# Side-chain changes in a minibinder against a HEPN domain-containing protein

The starting design was an 88-residue minibinder that laid two helices across a helical face of its target and a neighbouring proline-rich loop. The target was a HEPN domain-containing protein from Thermodesulfobacteriota, and the sequence here may be just one domain of it. Every structure and outcome below was computed, with no binding measurements involved.

Target sequence: MVYYIRAKSYYRYALDLFKDFSKIKGNPSELQKKAKEIFNLGLKAVWALSYVFPPEKPPEFEELWRKTVESLDPDDVGKLEKIKNVIFFEKPEEEKIIENIRLFLEIIKKVLQPIL

Starting binder: SIEEEIQETKDYIAKIDIIMVVLAMSMKQFLEKRNELLKAAKSDEEKAEIRKNAGAEYGKLNTIYQHFKKTRVEQLAELARLKEELAQ

Backbone model:
Amino acid sequence: MVYYIRAKSYYRYALDLFKDFSKIKGNPSELQKKAKEIFNLGLKAVWALSYVFPPEKPPEFEELWRKTVESLDPDDVGKLEKIKNVIFFEKPEEEKIIENIRLFLEIIKKVLQPIL
Amino acid sequence: SIEEEIQETKDYIAKIDIIMVVLAMSMKQFLEKRNELLKAAKSDEEKAEIRKNAGAEYGKLNTIYQHFKKTRVEQLAELARLKEELAQ
Repeated sequence: MVYYIRAKSYYRYALDLFKDFSKIKGNPSELQKKAKEIFNLGLKAVWALSYVFPPEKPPEFEELWRKTVESLDPDDVGKLEKIKNVIFFEKPEEEKIIENIRLFLEIIKKVLQPIL
Repeated sequence: SIEEEIQETKDYIAKIDIIMVVLAMSMKQFLEKRNELLKAAKSDEEKAEIRKNAGAEYGKLNTIYQHFKKTRVEQLAELARLKEELAQ
């Protein structure tokens, strides 16, 4: 029960950060930084569904990624891979960043829907 | 309807209160874990790394906690606004 609420806190915070996206217009570097933060929070929300807390070390990106991917169907994994590439490895236009984070949050919502 | 918005706001405040309790518990658990690891540490370098990791994680949770504390204040103000509107 507590780990469900912890997962919700990460997800709700990510949603609130996304609501602030329009306020960052004209600053692509800051927008991309915020998008990376939202992406990590979404992965943390799925990771928090494990009952292991507190961990001995901060979870590394690979652990967060693995927990998330194993919770998704293959089509959504493919979409998540493309979103990761846009957010972390491209220099996309602001609208592409916003759209990819919106899609990301929809994918994470599917995993979390039972406890939302 | 205004009545539905009032209830939704009340429900969200209740969810925020639960989230804040769990975040506070989580921050306390990190301090307890830090203390456990420090007791087992064998060098000053190991202790410094333990404190750094725990401090970083505590800080991340506190940022989320402060966010919901601020959100709670905003939702209470919104609830007051809606109740005033209903009374008109």

Binder helix 1 ran over target I5, R6 and S9 toward the loop, which spanned F53 to P58. Helix 2 passed from that loop over target K44, Y10, Y13 and D16. Each variant was made from, and compared with, the best design so far, called the parent.

## The helical face around target K8 and R12

The first variant carried F68I on helix 2, where the phenylalanine had rested against target S9 and R12. It came out behind in the prediction and was dropped. No reliable bound arrangement emerged, so the isoleucine's contacts were unknown. A shorter, branched side chain may have been unable to cover the surface that the flat ring did.

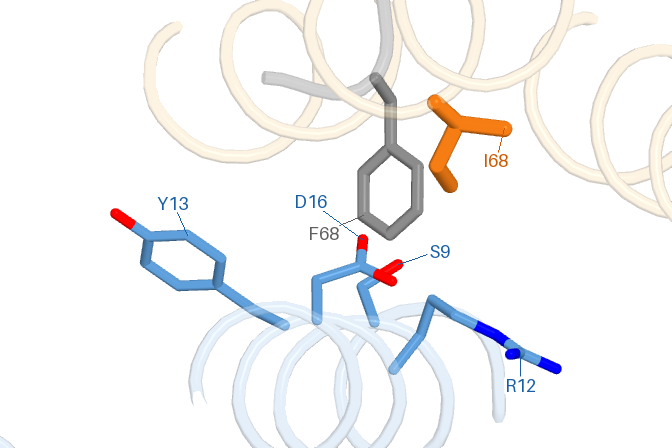
Binder F68I with target S9, R12, Y13 and D16, showing the old side chain in gray, the new one in orange and target residues in blue. Throughout, dashed lines are the polar contacts of just the one model drawn; some don't hold up in repeat predictions, and the text doesn't count them.

K15F replaced a helix 1 lysine that had no consistent contact with the target. This change was predicted to stabilize the complex greatly, and the variant became the parent. F15 lay against target K8, while binder V22 lost touch with target R6. The ring probably buried the hydrocarbon part of K8, and removing a positive charge beside that lysine may also have helped.

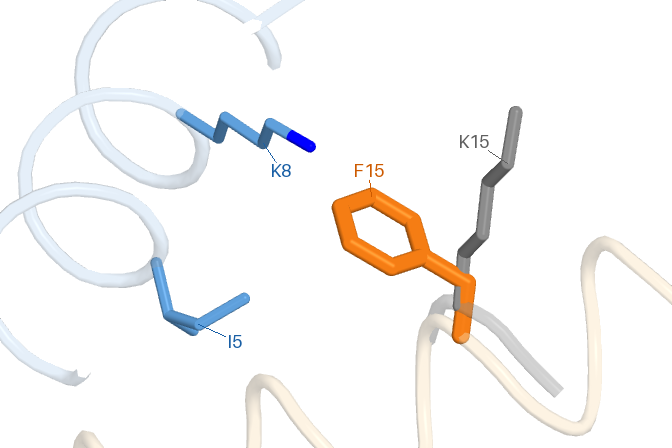
Binder K15F beside target I5 and K8.

F68D put an aspartate in place of the ring that, in this parent, touched target S9, R12 and Y13. It was predicted to be strongly deleterious and was not kept. The binder could not be placed with confidence. Although an acid near an arginine can look attractive, both changes at position 68 suggested that the site depended on broad aromatic packing.

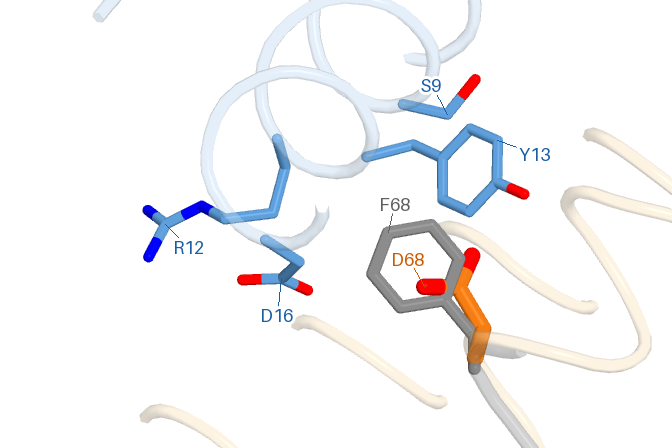
Binder F68D, superimposed on the parent's pose, with target S9, R12, Y13 and D16.

## Target R6, K44 and the proline-rich loop

Binder S26 hydrogen-bonded to target R6 and touched F53, and the next variant changed it with S26I. The prediction put this far behind the parent, which stayed in place. With no trustworthy pose the reason was uncertain, but isoleucine lacks the hydrogen-bonding hydroxyl and may have crowded the site.

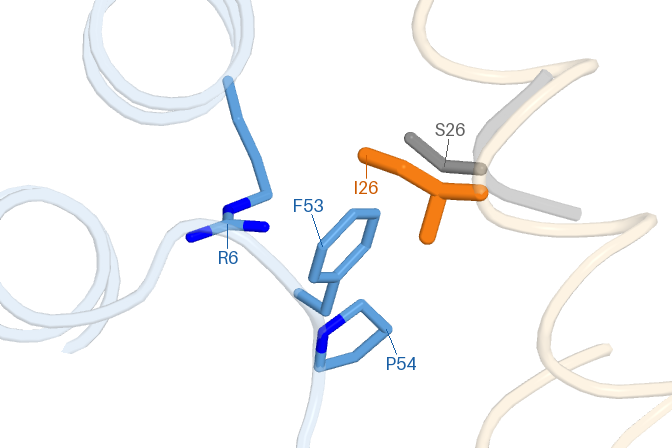
Binder S26I among target R6, F53 and P54.

E57L exchanged a helix 2 glutamate that formed a salt bridge with target K44 and leaned on P58. The change was predicted to destabilize the complex severely and was set aside. It gave no dependable binding mode. In this parent, binder K60 also sat close to target K44, so removing the acid plausibly left neighbouring positive charges with nothing to offset them.

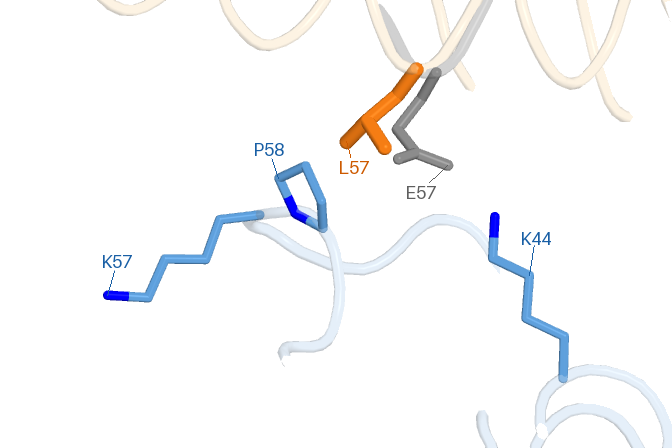
Binder E57L, overlaid on the parent's pose, with target K44, K57 and P58.

Y12W+Q29E altered two helix 1 positions: Y12 had only grazed target R12 and D16, while Q29 had lain against target F53 and P54. Together they were predicted to be neutral, and neither was retained. W12 settled against target R12, and E29 traded the loop contacts for a salt bridge with target R6. Gains and losses may have cancelled, though the separate effects could not be told apart.

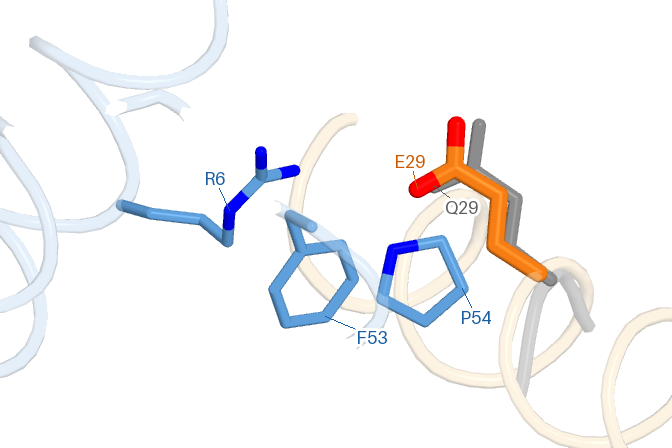
Binder Q29E with target R6, F53 and P54.

F30I+N53M changed the binder on both sides of the loop. F30 had covered target F53, P54 and P55, and N53 had touched target P58. This variant came out far behind in the prediction and was discarded. Its placement was too uncertain to read contacts from. Disturbed packing around the loop was possible, but neither change could be blamed alone.

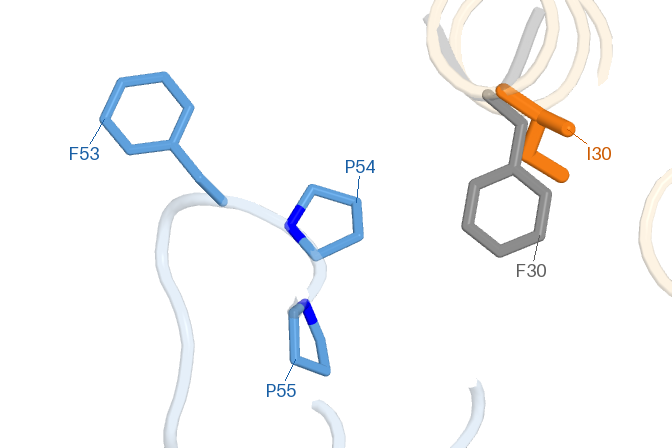
Binder F30I next to target F53, P54 and P55.

In K33Y, a tyrosine replaced the helix 1 lysine lying along target P54 and E56. The predicted effect was strongly deleterious, so the lysine stayed. Y33 kept only the E56 contact, and the losses spread: binder Q29 left target P54, and binder F30 left target P55. A rigid ring probably fitted the loop less easily than a slender, flexible chain.

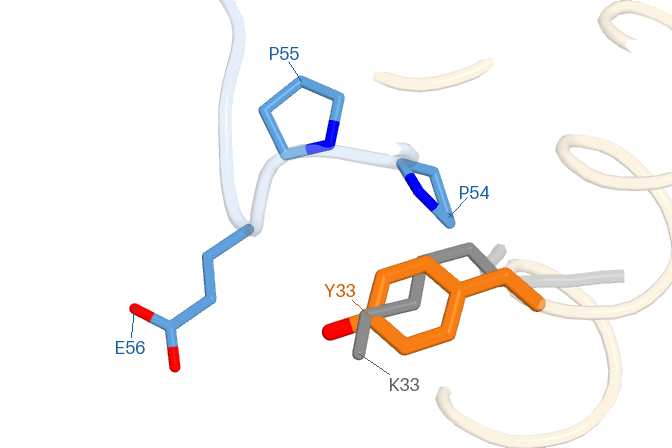
Binder K33Y alongside target P54, P55 and E56.

V22L+F30A enlarged a valine touching target I5 and cut back the ring over target F53, P54 and P55. The pair was predicted to destabilize the complex greatly and went no further. No convincing pose was found. Crowding at binder position 22, lost loop coverage at position 30, or both could have been responsible.

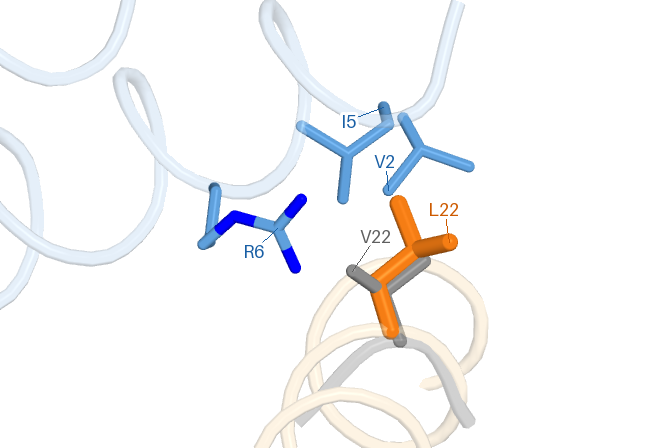
Binder V22L, placed on the parent's pose, with target V2, I5 and R6.

E57L+I64M combined replacement of the glutamate at target K44 and P58 with a change to the isoleucine on target Y10 and Y13. It fell far behind in the prediction, and the parent stood. The bound geometry was again unresolved. Because E57L alone had fared similarly on this parent, the result said little about methionine at position 64.

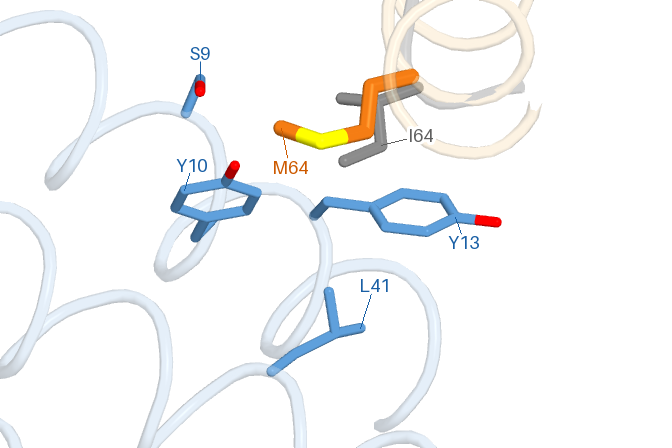
Binder I64M, superimposed on the parent's pose, with target S9, Y10, Y13 and L41.

S26D+N53M changed the serine at target R6 and F53 along with the asparagine at target P58. The variant came out about level in the prediction and was not adopted. D26 formed a salt bridge with target R6, and M53 still touched P58. Elsewhere, binder F30 lost target F53, and binder K60 was no longer close to target K44. Set beside S26I, this suggested that position 26 suited a small polar partner for the arginine.

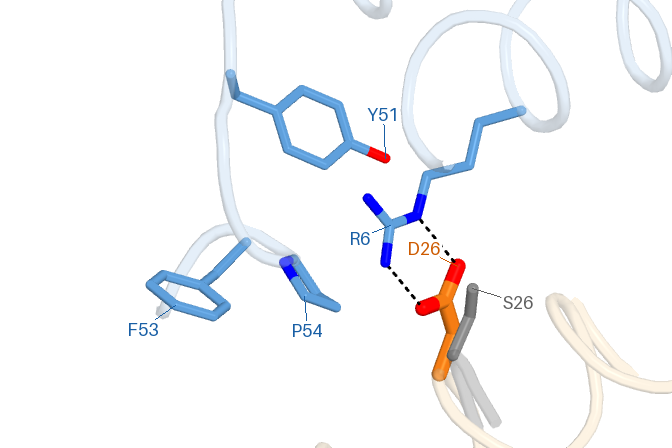
Binder S26D near target R6, Y51, F53 and P54.

F30I+K60D shrank the ring covering target F53, P54 and P55 and reversed the charge of the lysine near target K44. The combination was predicted to be beneficial and became the parent. I30 touched only F53, while D60 took over the K44 salt bridge from binder E57. Contacts shifted along helix 2: E57 reached target P55, L61 reached target F53, and T63 met target Y13, which binder F68 no longer touched. Turning repulsion into attraction was the likeliest explanation, although no variant isolated K60D.

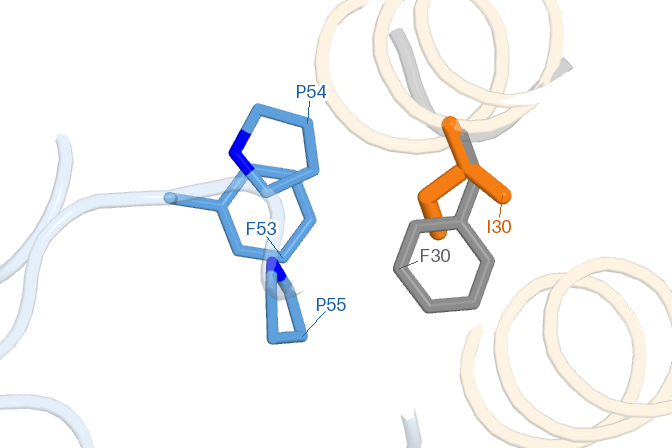
Binder F30I facing target F53, P54 and P55.

Next came Y12F+E57L. In the new parent, binder Y12 both hydrogen-bonded to and rested on target R12, and binder E57 touched target P55 and P58. This variant came out ahead in the prediction, and both changes were carried forward. F12 stayed against R12 without the hydrogen bond, and L57 spread over target P55, K57 and P58.

The contrast with the earlier E57L variants showed why a change has to be read alongside its neighbours. With binder D60 now pairing with target K44, position 57 was presumably free to give up its charge and present a nonpolar surface to the prolines. How much of the gain belonged to Y12F remained unknown.

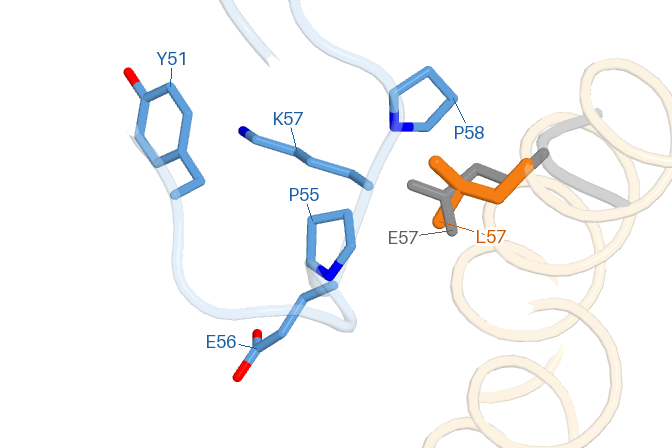
Binder E57L with target Y51, P55, E56, K57 and P58.

## The patch at target I5 and S9

V22M lengthened the helix 1 valine that sat on target I5. It was predicted to be deleterious, and valine was retained. M22 reached target R6 as well as I5, but binder L23 and I64 both lost target S9, and binder L61 lost target Y10. The longer side chain seemingly propped the binder away from the surface, gaining a local contact at the expense of both helices.

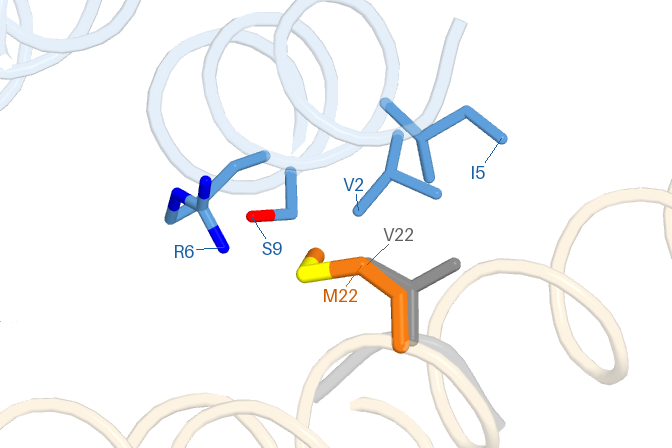
Binder V22M among target V2, I5, R6 and S9.

I19A trimmed a nearby isoleucine that had been in contact with target S9. The change was predicted to stabilize the complex, making this the new parent. A19 only brushed target I5 and S9, but binder F15, one helical turn away, now reached I5. Removing bulk may have given that ring room to settle.

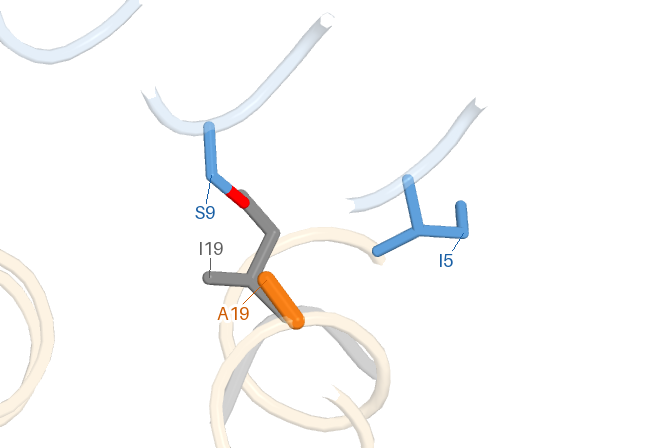
Binder I19A beside target I5 and S9.

## The loop edge and the face under helix 2

Q29A+I64M shortened the glutamine at target F53 and P54 and replaced the isoleucine at target S9, Y10 and Y13. The predicted effect was neutral, leaving the parent unchanged. A29 kept P54, and M64 touched the same residues as the isoleucine. Binder F15 gained target R12, while binder L61 lost target Y10. Both positions appeared fairly tolerant, unless opposing effects masked each other.

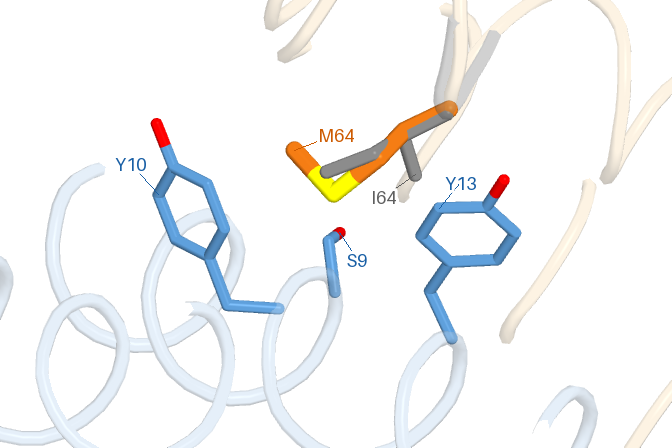
Binder I64M against target S9, Y10 and Y13.

K33R+F68V changed opposite ends of the interface: the lysine at target P54 and E56, and the phenylalanine at target S9 and R12. The pair came out behind in the prediction and was dropped. R33 held only P54, and V68 made no lasting contact. This agreed with the other replacements of F68, although K33R may also have contributed.

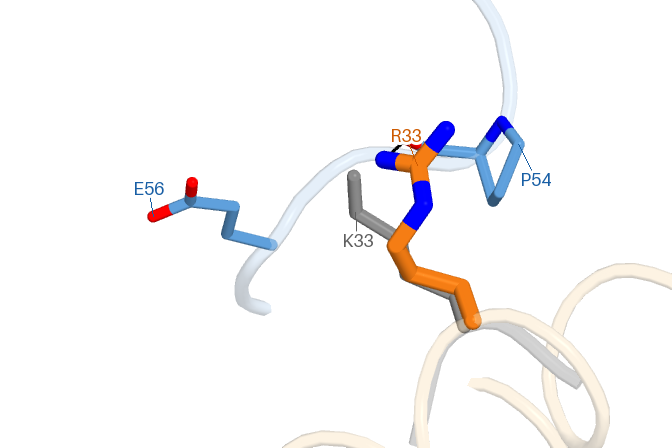
Binder K33R next to target P54 and E56.

D60F put a ring in place of the aspartate that now hydrogen-bonded to target Y10 and formed a salt bridge with K44. It was predicted to destabilize the complex severely and was not kept. No pose could be assigned with confidence. A phenylalanine side chain can make neither polar interaction, which probably accounted for the loss, perhaps along with its bulk.

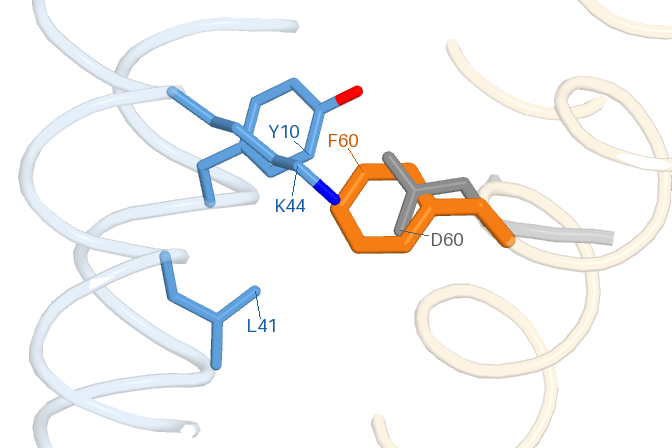
Binder D60F, overlaid on the parent's pose, with target Y10, L41 and K44.

## The whole interface

The best design carried Y12F+K15F+I19A+F30I+E57L+K60D. It came out far ahead of the start in the prediction, with a confidently modelled interface.

Final binder: SIEEEIQETKDFIAFIDIAMVVLAMSMKQILEKRNELLKAAKSDEEKAEIRKNAGALYGDLNTIYQHFKKTRVEQLAELARLKEELAQ

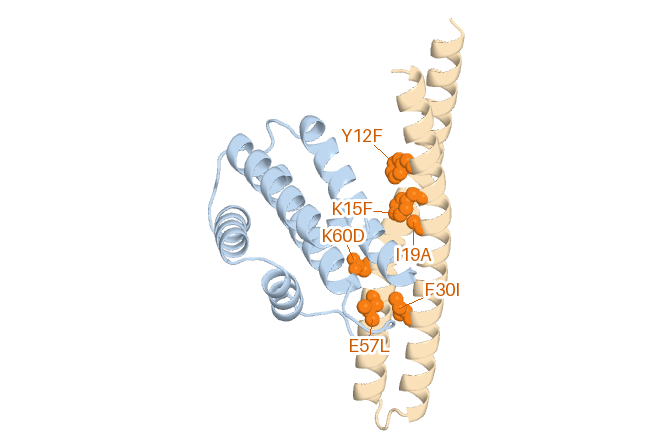
The whole final complex, with the target in pale blue, the binder in pale orange and side chains that differ from the start as orange spheres.

On the target's helical face, the predictions favored aromatic rings against long basic side chains: binder F15 on target K8, and binder F68 on target R12. Binder F12 also lay on R12, though its own contribution was not isolated. Near target I5 and S9 they favored compact binder residues, alanine at 19 and valine at 22. Binder I18, L23, L61 and I64 supplied further nonpolar packing, and H67 hydrogen-bonded to target D16, but none of these was varied alone.

At target R6 and K44, the predictions favored polar partners: a small hydrogen-bonding residue at binder position 26, and an acid near K44, best supplied by binder D60. Along the loop, they favored keeping binder K33, and accepted I30 and L57 in designs that also carried D60.

The changes they disfavored were removing the ring at binder position 68, adding bulk at 22, and placing large nonpolar or aromatic residues at 26, 33 or 60. Every variant that took away the acidic partner of target K44 without supplying another came out far behind in the prediction.